# Nanobody contacts with the transcription factor FapR

Target, FapR from Staphylococcaceae: MVKYKKAERQRLLQLYIERDPFLTDEALAKSLNVSIQTIRLDRQVLKIPELRARIKAVAKEVDEIKSIMLEDIVGDILNVKLNESGTSVFTVEETHVFNNKTITRGHFLFAQANSLCVAMINVPLALTKSANIEFKKPVHLGDRVVAHAKVVQTIGKIATIKVESFVEDSLVFVGDFEMYFKNEGEVE

Starting binder, a nanobody: EVQLLESGGGEVQPGGSLRLSCAASGFTFSTSDMSWYRQAPGKQREWVSTIKSSGRTSYAESVKGRFTISRDNAKNTLYLQMSSLRAEDTAVYYCAKWELRESDGRYSAKRYWGQGTLVTVKP

Predicted structure:
Amino acid sequence: MVKYKKAERQRLLQLYIERDPFLTDEALAKSLNVSIQTIRLDRQVLKIPELRARIKAVAKEVDEIKSIMLEDIVGDILNVKLNESGTSVFTVEETHVFNNKTITRGHFLFAQANSLCVAMINVPLALTKSANIEFKKPVHLGDRVVAHAKVVQTIGKIATIKVESFVEDSLVFVGDFEMYFKNEGEVE
Amino acid sequence: EVQLLESGGGEVQPGGSLRLSCAASGFTFSTSDMSWYRQAPGKQREWVSTIKSSGRTSYAESVKGRFTISRDNAKNTLYLQMSSLRAEDTAVYYCAKWELRESDGRYSAKRYWGQGTLVTVKP
């Protein structure tokens, strides 16, 4: 129930986002005892991007998402620069492990990586043509997997994307993805 | 800096109960997912339970129906209520949280641990 003066509120806002860049405006508004609109105005003054821009998420802009629906992505998008790079995080839960084991089924690591690659393509039709993957280390229940995807090259209608996935500092998955893309809407 | 301090461990008879606490500081507790892990002697540390900032809970199969995770955001405190304890529940119990970090232009996730509190269930 503390009310802050504007200058102190803005200082705390910058500090909170520096310590946790993924805080929502709702969480910040609750923490600083102000409206969500006040947080948005403060971010504009401080030149702090909104959460979606900070992680380059296209997730809430359904009409602007061209290649994949948000609910079809495995994990959560942290950052997407279309046709360039992307990052997502995936938390391993009980449904992702083998029965009677704590080790993550490999297809969830693949699905995280593949759906991130699709999300990075800026046209409506994006298909995985091929993938060459390697599971480096086991991933366990409760782990968070951060996947980093980067476009290595684009030749014709094929984008080649390299994905490296980590649990903390350990590399657990690597994939080279060839993504075929075609803009069906532009033919019309 | 993230600080997590567990308490409430001790010795109990089979079928007994204990309540563990974890005092948290150095981060925004109310917006963080919090977890309990445990490590039995000679074994690897294993996940026990998570409570998300939304309040949604999940449990390892071995503790479902016996353990209840909860949080008090006003006190920055995480709890684990343990009931119907068994010998195989003997372990050091750790409070944990994941923090998403950016270093050298790359995002990473780091898991922070408390010091642990020992729970001994007599055979």

The site on FapR combines strands bearing Leu78, Val89, Gly142, Asp143, Arg144, Val146 and His148 with the acidic residues Glu93, Glu94, Glu168 and Asp169. The nanobody's CDR3 loop lies against the strands and Glu168, while CDR2 faces Glu93. Numbering is sequential along each chain and follows no antibody scheme.

All complexes here are modelled, so the binding outcomes drawn from them are predictions, not measurements. Each step mutates the running best and is compared with it.

## The rim and the Glu93 patch

Step 1. Binder Thr31 in CDR1 and Glu102 in CDR3 have no lasting contact with FapR. What do Thr31Arg and Glu102Lys do?

Prediction: The modelled interface improves, and both mutations enter the running best. The binder shifts, with Arg31 grazing target Asp20 and Lys102 grazing Glu18. Added positive charge near these acids may explain the gain, though neither mutation is tested alone.

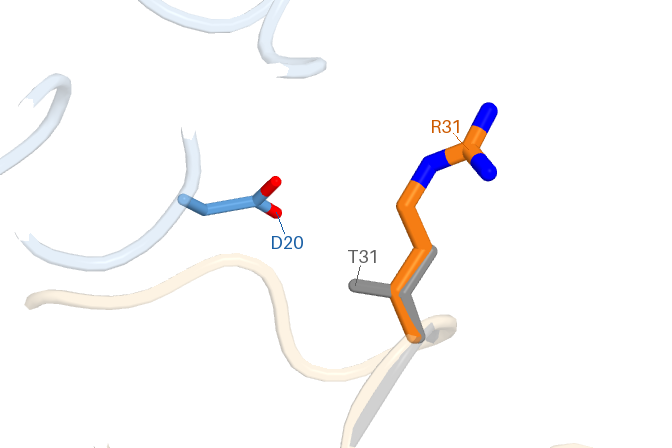
Thr31Arg near target Asp20, with the old binder overlaid on the new pose, the old side chain gray, the new one orange and the target blue. Here and below, any dashes link polar atoms that lie close in one sampled model; a bond that most other predictions lack is treated as absent in the text.

Step 2. In CDR2, Arg56 forms a salt bridge with target Glu93, and Ser58 brushes Glu94. What follows from Arg56Asn and Ser58Gln?

Prediction: Predicted affinity is essentially unchanged, so the running best stays. Asn56 loses the bridge, but Gln58 rests against Glu93 and hydrogen-bonds to it, perhaps compensating. Elsewhere, binder Arg31 meets target Phe22, while binder Glu61 approaches the like-charged target Glu94.

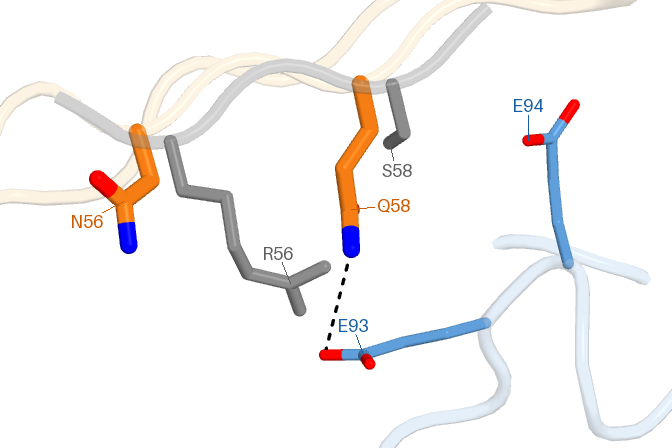
Ser58Gln and Arg56Asn with target Glu93 and Glu94.

## CDR3 and the strands

Step 3. Binder Trp98 hydrogen-bonds to the backbone of target Gly142 and lies against Asp143, Arg144 and Glu168. Binder Lys102 grazes Glu18. How do Trp98Tyr and Lys102Glu fare?

Prediction: The modelled interface deteriorates sharply, and no reliable binding position emerges. The starting design docks with Glu102, so Tyr98 is the likelier cause. Its smaller ring may not reproduce the indole's packing and hydrogen bond.

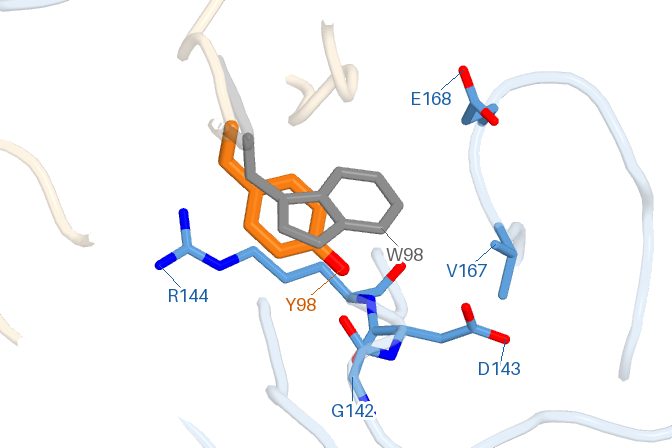
Trp98Tyr overlaid on the earlier pose, beside target Gly142, Asp143, Arg144 and Glu168.

Step 4. Binder Ser58 brushes target Glu94, while Tyr107 in CDR3 rests on Leu78 and makes a backbone hydrogen bond to His148. What happens with Ser58Gly and Tyr107Phe?

Prediction: The modelled interaction holds about steady, and neither mutation is kept. Gly58 still brushes Glu94. Phe107 retains the tyrosine's contacts and also reaches target Asn79 and Thr87, suggesting that the hydroxyl is dispensable.

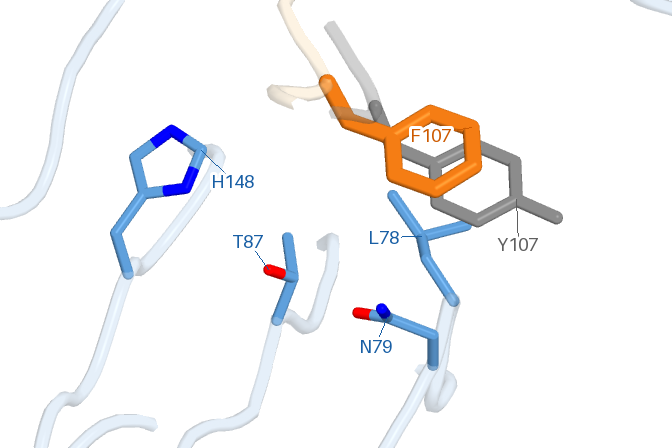
Tyr107Phe among target Leu78, Asn79, Thr87 and His148.

Step 5. Tyr59 in CDR2 lightly touches target Glu94, and Leu100 in CDR3 sits against Leu78. What is the effect of Tyr59Asp with Leu100Phe?

Prediction: Predicted affinity decreases greatly. The pose changes, and Phe100 lies against target Val89 and Arg144 instead of Leu78. Binder Asp59 and Glu61 both sit near Glu94. Charge repulsion or the bulkier ring may outweigh a new backbone hydrogen bond from Glu61 to Glu94 and a salt bridge from binder Arg111 to Glu168.

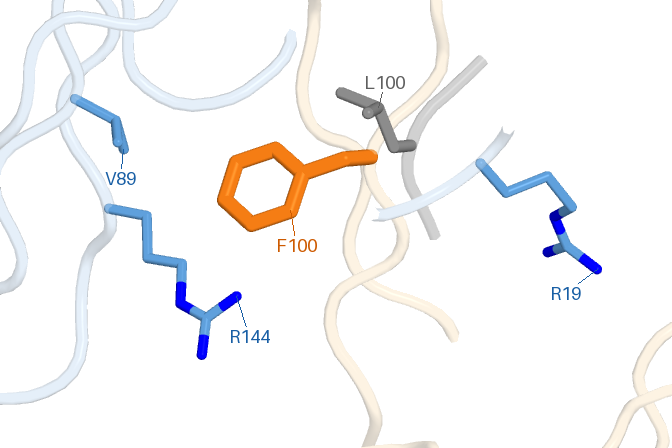
Leu100Phe with target Arg19, Val89 and Arg144, the old binder overlaid on the new pose.

Step 6. In CDR3, Arg106 leans on target His148, and Lys110 just reaches Glu168. What do Arg106Ile and Lys110Phe change?

Prediction: The pair is predicted to destabilize the complex severely, leaving no dependable pose to inspect. Removing positive charges beside an acid-rich site is one possible cause.

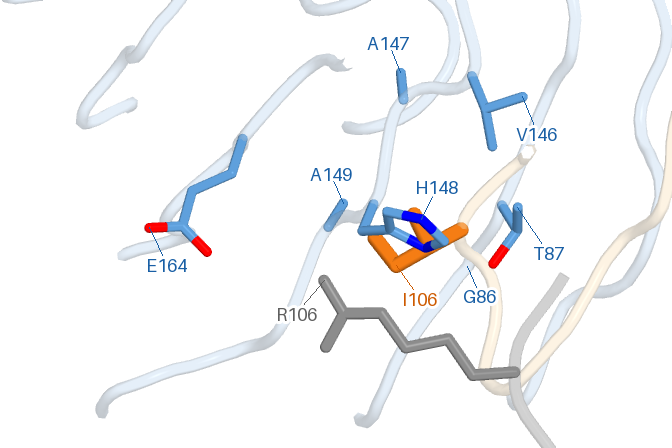
Arg106Ile overlaid on the earlier pose, near target Thr87, Val146, His148 and Glu164.

## Around Asp143, Arg144 and Glu168

Step 7. Gly26 in CDR1 skims target Tyr16. Arg111 in CDR3 forms a salt bridge with Asp143 and a backbone hydrogen bond to Glu168. What comes of Gly26Arg and Arg111His?

Prediction: The modelled interaction gets much weaker, and the binder cannot be placed with confidence. Histidine, shorter and mostly neutral, probably cannot replace the salt bridge, although losing glycine's flexibility could also matter.

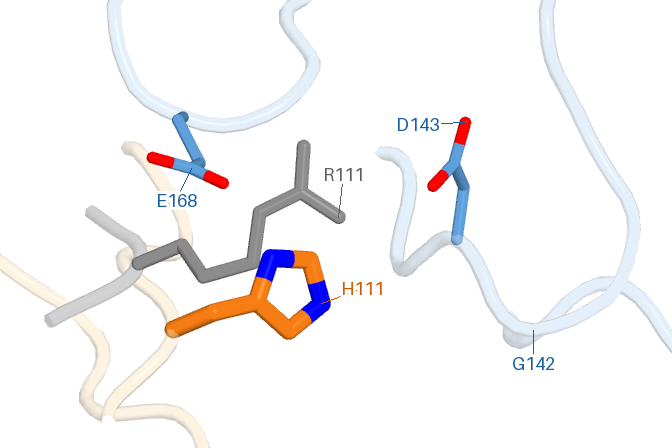
Arg111His with target Gly142, Asp143 and Glu168.

Step 8. Binder Trp98 hydrogen-bonds to target Gly142 amid close packing, and Lys102 grazes Glu18. How does the complex respond to Trp98Phe and Lys102Glu?

Prediction: There is a large decrease in predicted affinity, with no convincing pose. Phenylalanine is aromatic but smaller and lacks the indole's hydrogen-bond donor. The charge reversal at 102 may add to the loss.

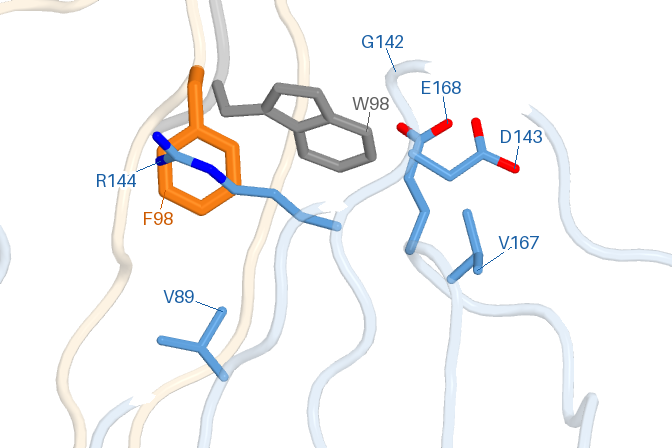
Trp98Phe overlaid on the earlier pose, beside target Gly142, Asp143, Arg144 and Glu168.

Step 9. Binder Ala109, like Trp98, rests against target Arg144. What if Trp98Phe is paired with Ala109Asp?

Prediction: The modelled interface deteriorates badly, and the binder's placement is uncertain. Aspartate could in principle pair with Arg144, but target Glu168 and Asp169 are also nearby. Repulsion, the missing indole or both may be responsible.

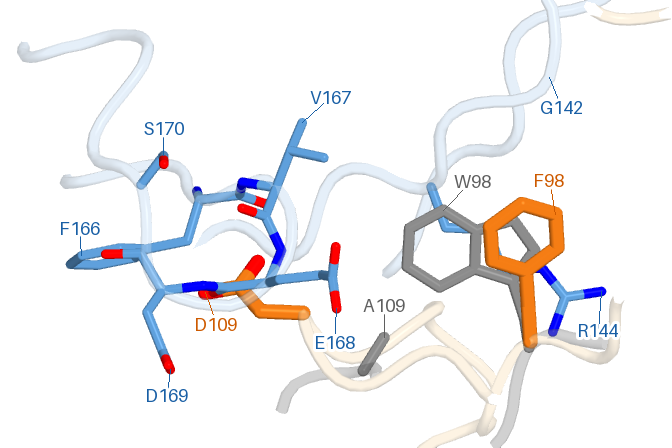
Trp98Phe and Ala109Asp overlaid on the earlier pose, near target Gly142, Arg144, Glu168 and Asp169.

Step 10. Binder Arg106 contacts target His148, while Arg111 engages Asp143 and Glu168. What results from Arg106Phe and Arg111Tyr?

Prediction: These mutations are predicted to destabilize the complex greatly, and no trustworthy arrangement appears. Aromatic rings supply bulk without positive charge, which this acidic surface seems to favor.

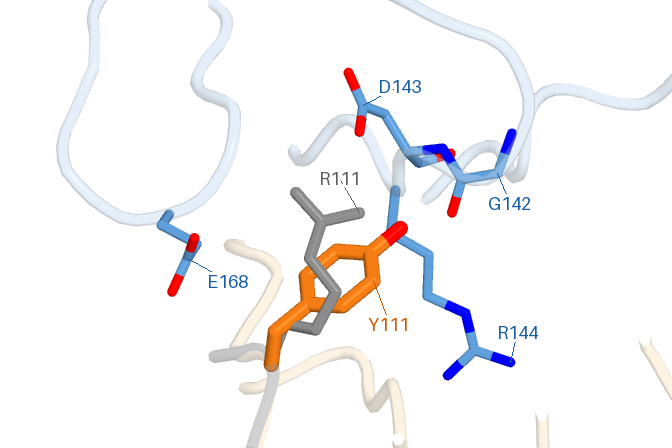
Arg111Tyr overlaid on the earlier pose, with target Asp143, Arg144 and Glu168.

## Leu78 and contacts across the loops

Step 11. Binder Leu100 and Tyr107 both lie against target Leu78, and the Tyr107 backbone bonds to His148. How do Leu100Val and Tyr107Phe fare?

Prediction: The modelled interaction gets weaker. Val100 still touches Leu78, and Phe107 makes the same contacts as in step 4. That neutral step casts suspicion on the shorter valine, but the contacts offer no clear explanation.

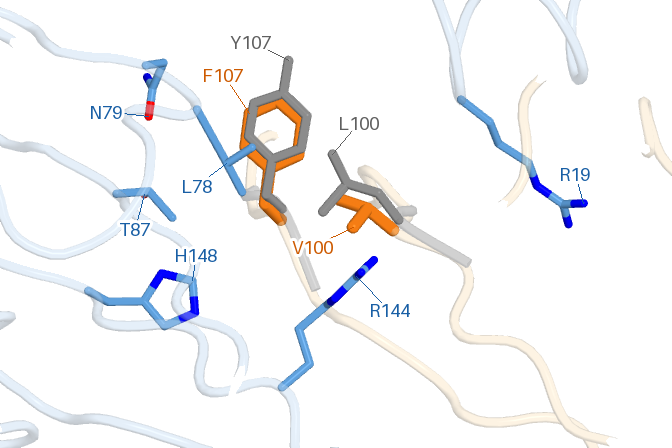
Tyr107Phe and Leu100Val with target Leu78, Asn79, Thr87 and His148.

Step 12. Binder Arg31 and Lys110 make only glancing contact with target Asp20 and Glu168, respectively. What follows from Arg31Asn and Lys110Ile?

Prediction: Predicted affinity decreases steeply, and the model gives no reliable pose. Each mutation removes a positive charge near a target acid, so longer-range attraction may matter even where contact is slight.

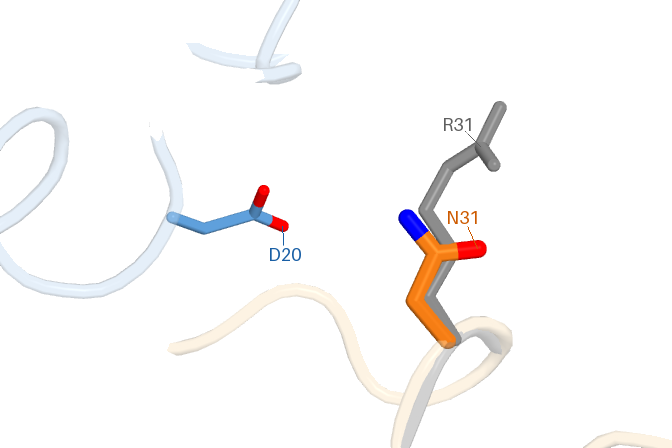
Arg31Asn overlaid on the earlier pose, near target Asp20.

Step 13. Thr28 in CDR1 skims target Leu23, while binder Trp98 bonds to Gly142 and nestles against Asp143, Arg144 and Glu168. What do Thr28Ile and Trp98Gln do?

Prediction: The modelled interface deteriorates greatly. In a shifted pose, Ile28 meets target Tyr16, Leu23 and Ser31, but Gln98 keeps only Arg144. Binder Lys52 loses its salt bridge to Glu93, and Arg111 its backbone bond to Glu168. The added CDR1 packing apparently cannot make up for the missing tryptophan.

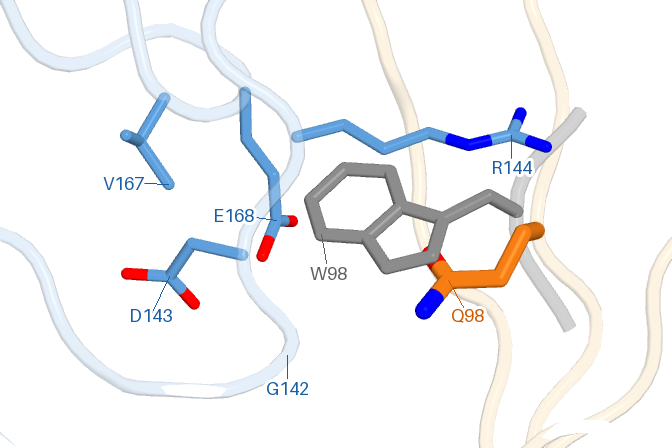
Trp98Gln with target Gly142, Asp143, Arg144 and Glu168.

Step 14. Lys52 in CDR2 forms a salt bridge with target Glu93, and binder Lys110 brushes Glu168. What is the effect of Lys52Leu and Lys110Ser?

Prediction: A far weaker modelled interaction results, without a credible pose. Neither new side chain can form a salt bridge, so lost charge pairing is plausible, though the two effects cannot be separated.

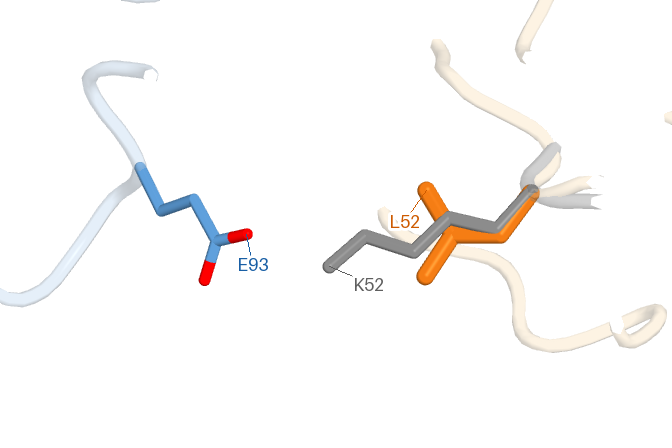
Lys52Leu overlaid on the earlier pose, beside target Glu93.

## The C-terminal side of CDR3

Step 15. Binder Arg106 leans on target His148, and Arg111 holds Asp143 and Glu168. What happens with Arg106Ser and Arg111Asp?

Prediction: The change is predicted to destabilize the complex strongly, and the binder's position is unresolved. Asp111 would face target acids and probably be repelled, while the small Ser106 would offer His148 little surface.

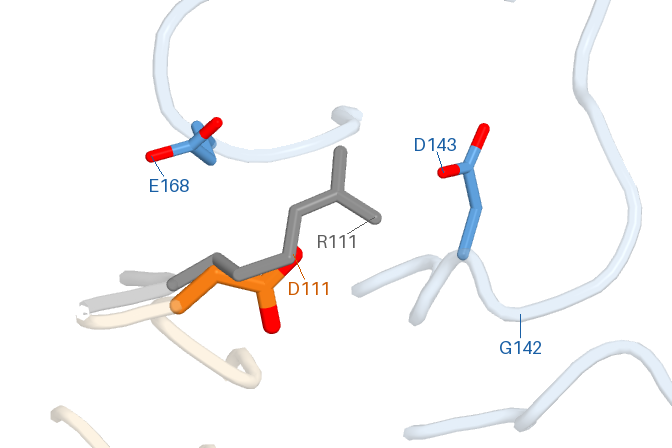
Arg111Asp overlaid on the earlier pose, with target Gly142, Asp143 and Glu168.

Step 16. Binder Ala109 rests against target Arg144, and binder Tyr112 has no persistent target contact. What comes of Ala109Tyr and Tyr112Gln?

Prediction: Predicted affinity increases, and both mutations join the running best. The pose shifts, with Tyr109 covering target Val89, Arg144 and Val146 and hydrogen-bonding to Arg144. Binder Arg111 gains a salt bridge to Glu168, while Leu100 leaves Leu78. Gln112 makes no steady contact, so Tyr109 is the likelier contributor, though it is not tested alone.

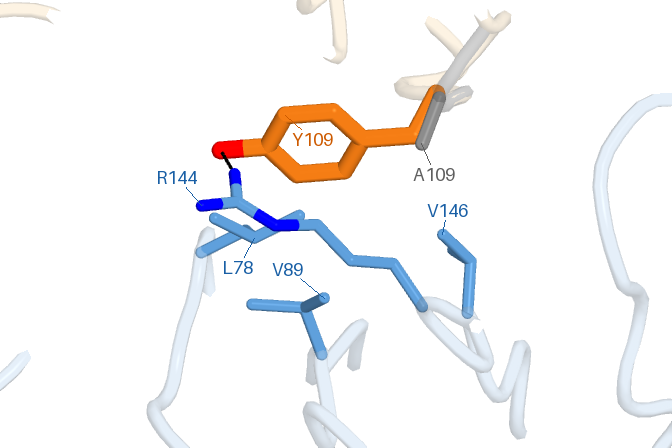
Ala109Tyr with target Leu78, Val89, Arg144 and Val146.

## What FapR wants from a binder

The overall best carries Thr31Arg, Glu102Lys, Ala109Tyr and Tyr112Gln. Its modelled interface improves on the start and is predicted with moderate confidence.

Final sequence: EVQLLESGGGEVQPGGSLRLSCAASGFTFSRSDMSWYRQAPGKQREWVSTIKSSGRTSYAESVKGRFTISRDNAKNTLYLQMSSLRAEDTAVYYCAKWELRKSDGRYSYKRQWGQGTLVTVKP

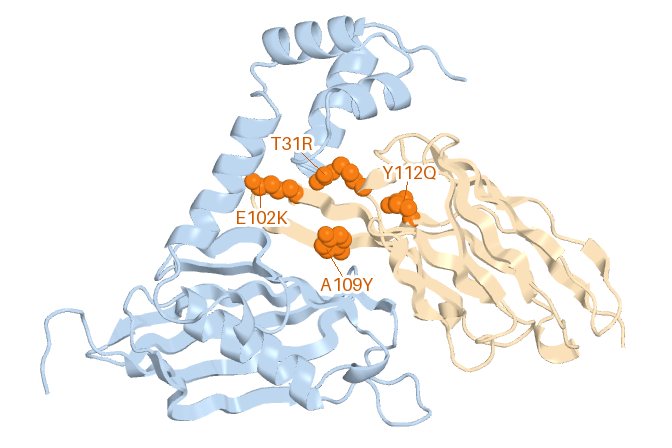
The final complex, with FapR pale blue, the binder pale orange and side chains that differ from the start as orange spheres.

The predictions favor an aromatic core in CDR3: tryptophan at 98 to reach the Gly142 backbone, tyrosine at 109 over Val89, Arg144 and Val146, and tyrosine or phenylalanine at 107 against Leu78. Binder Asp33 pairs with target Arg144, and framework Trp47 covers Leu141 and Gly142, though neither binder position is varied.

Around this core they favor positive charge. Binder Arg111 pairs with target Asp143 and Glu168, Lys110 with Asp169, Lys52 and Arg56 with Glu93, and Lys64 with Glu94, while Arg106 rests on His148. Basic residues at 31 and 102 appear helpful together, and Arg56 seems replaceable when Gln58 is present.

The predictions disfavor replacing Trp98 or removing the charges at 52, 106, 110 and 111. Designs with aspartate at 59 or 109, or with valine or phenylalanine at 100, also lose predicted affinity. Because every step pairs two mutations, each single-position preference remains an inference.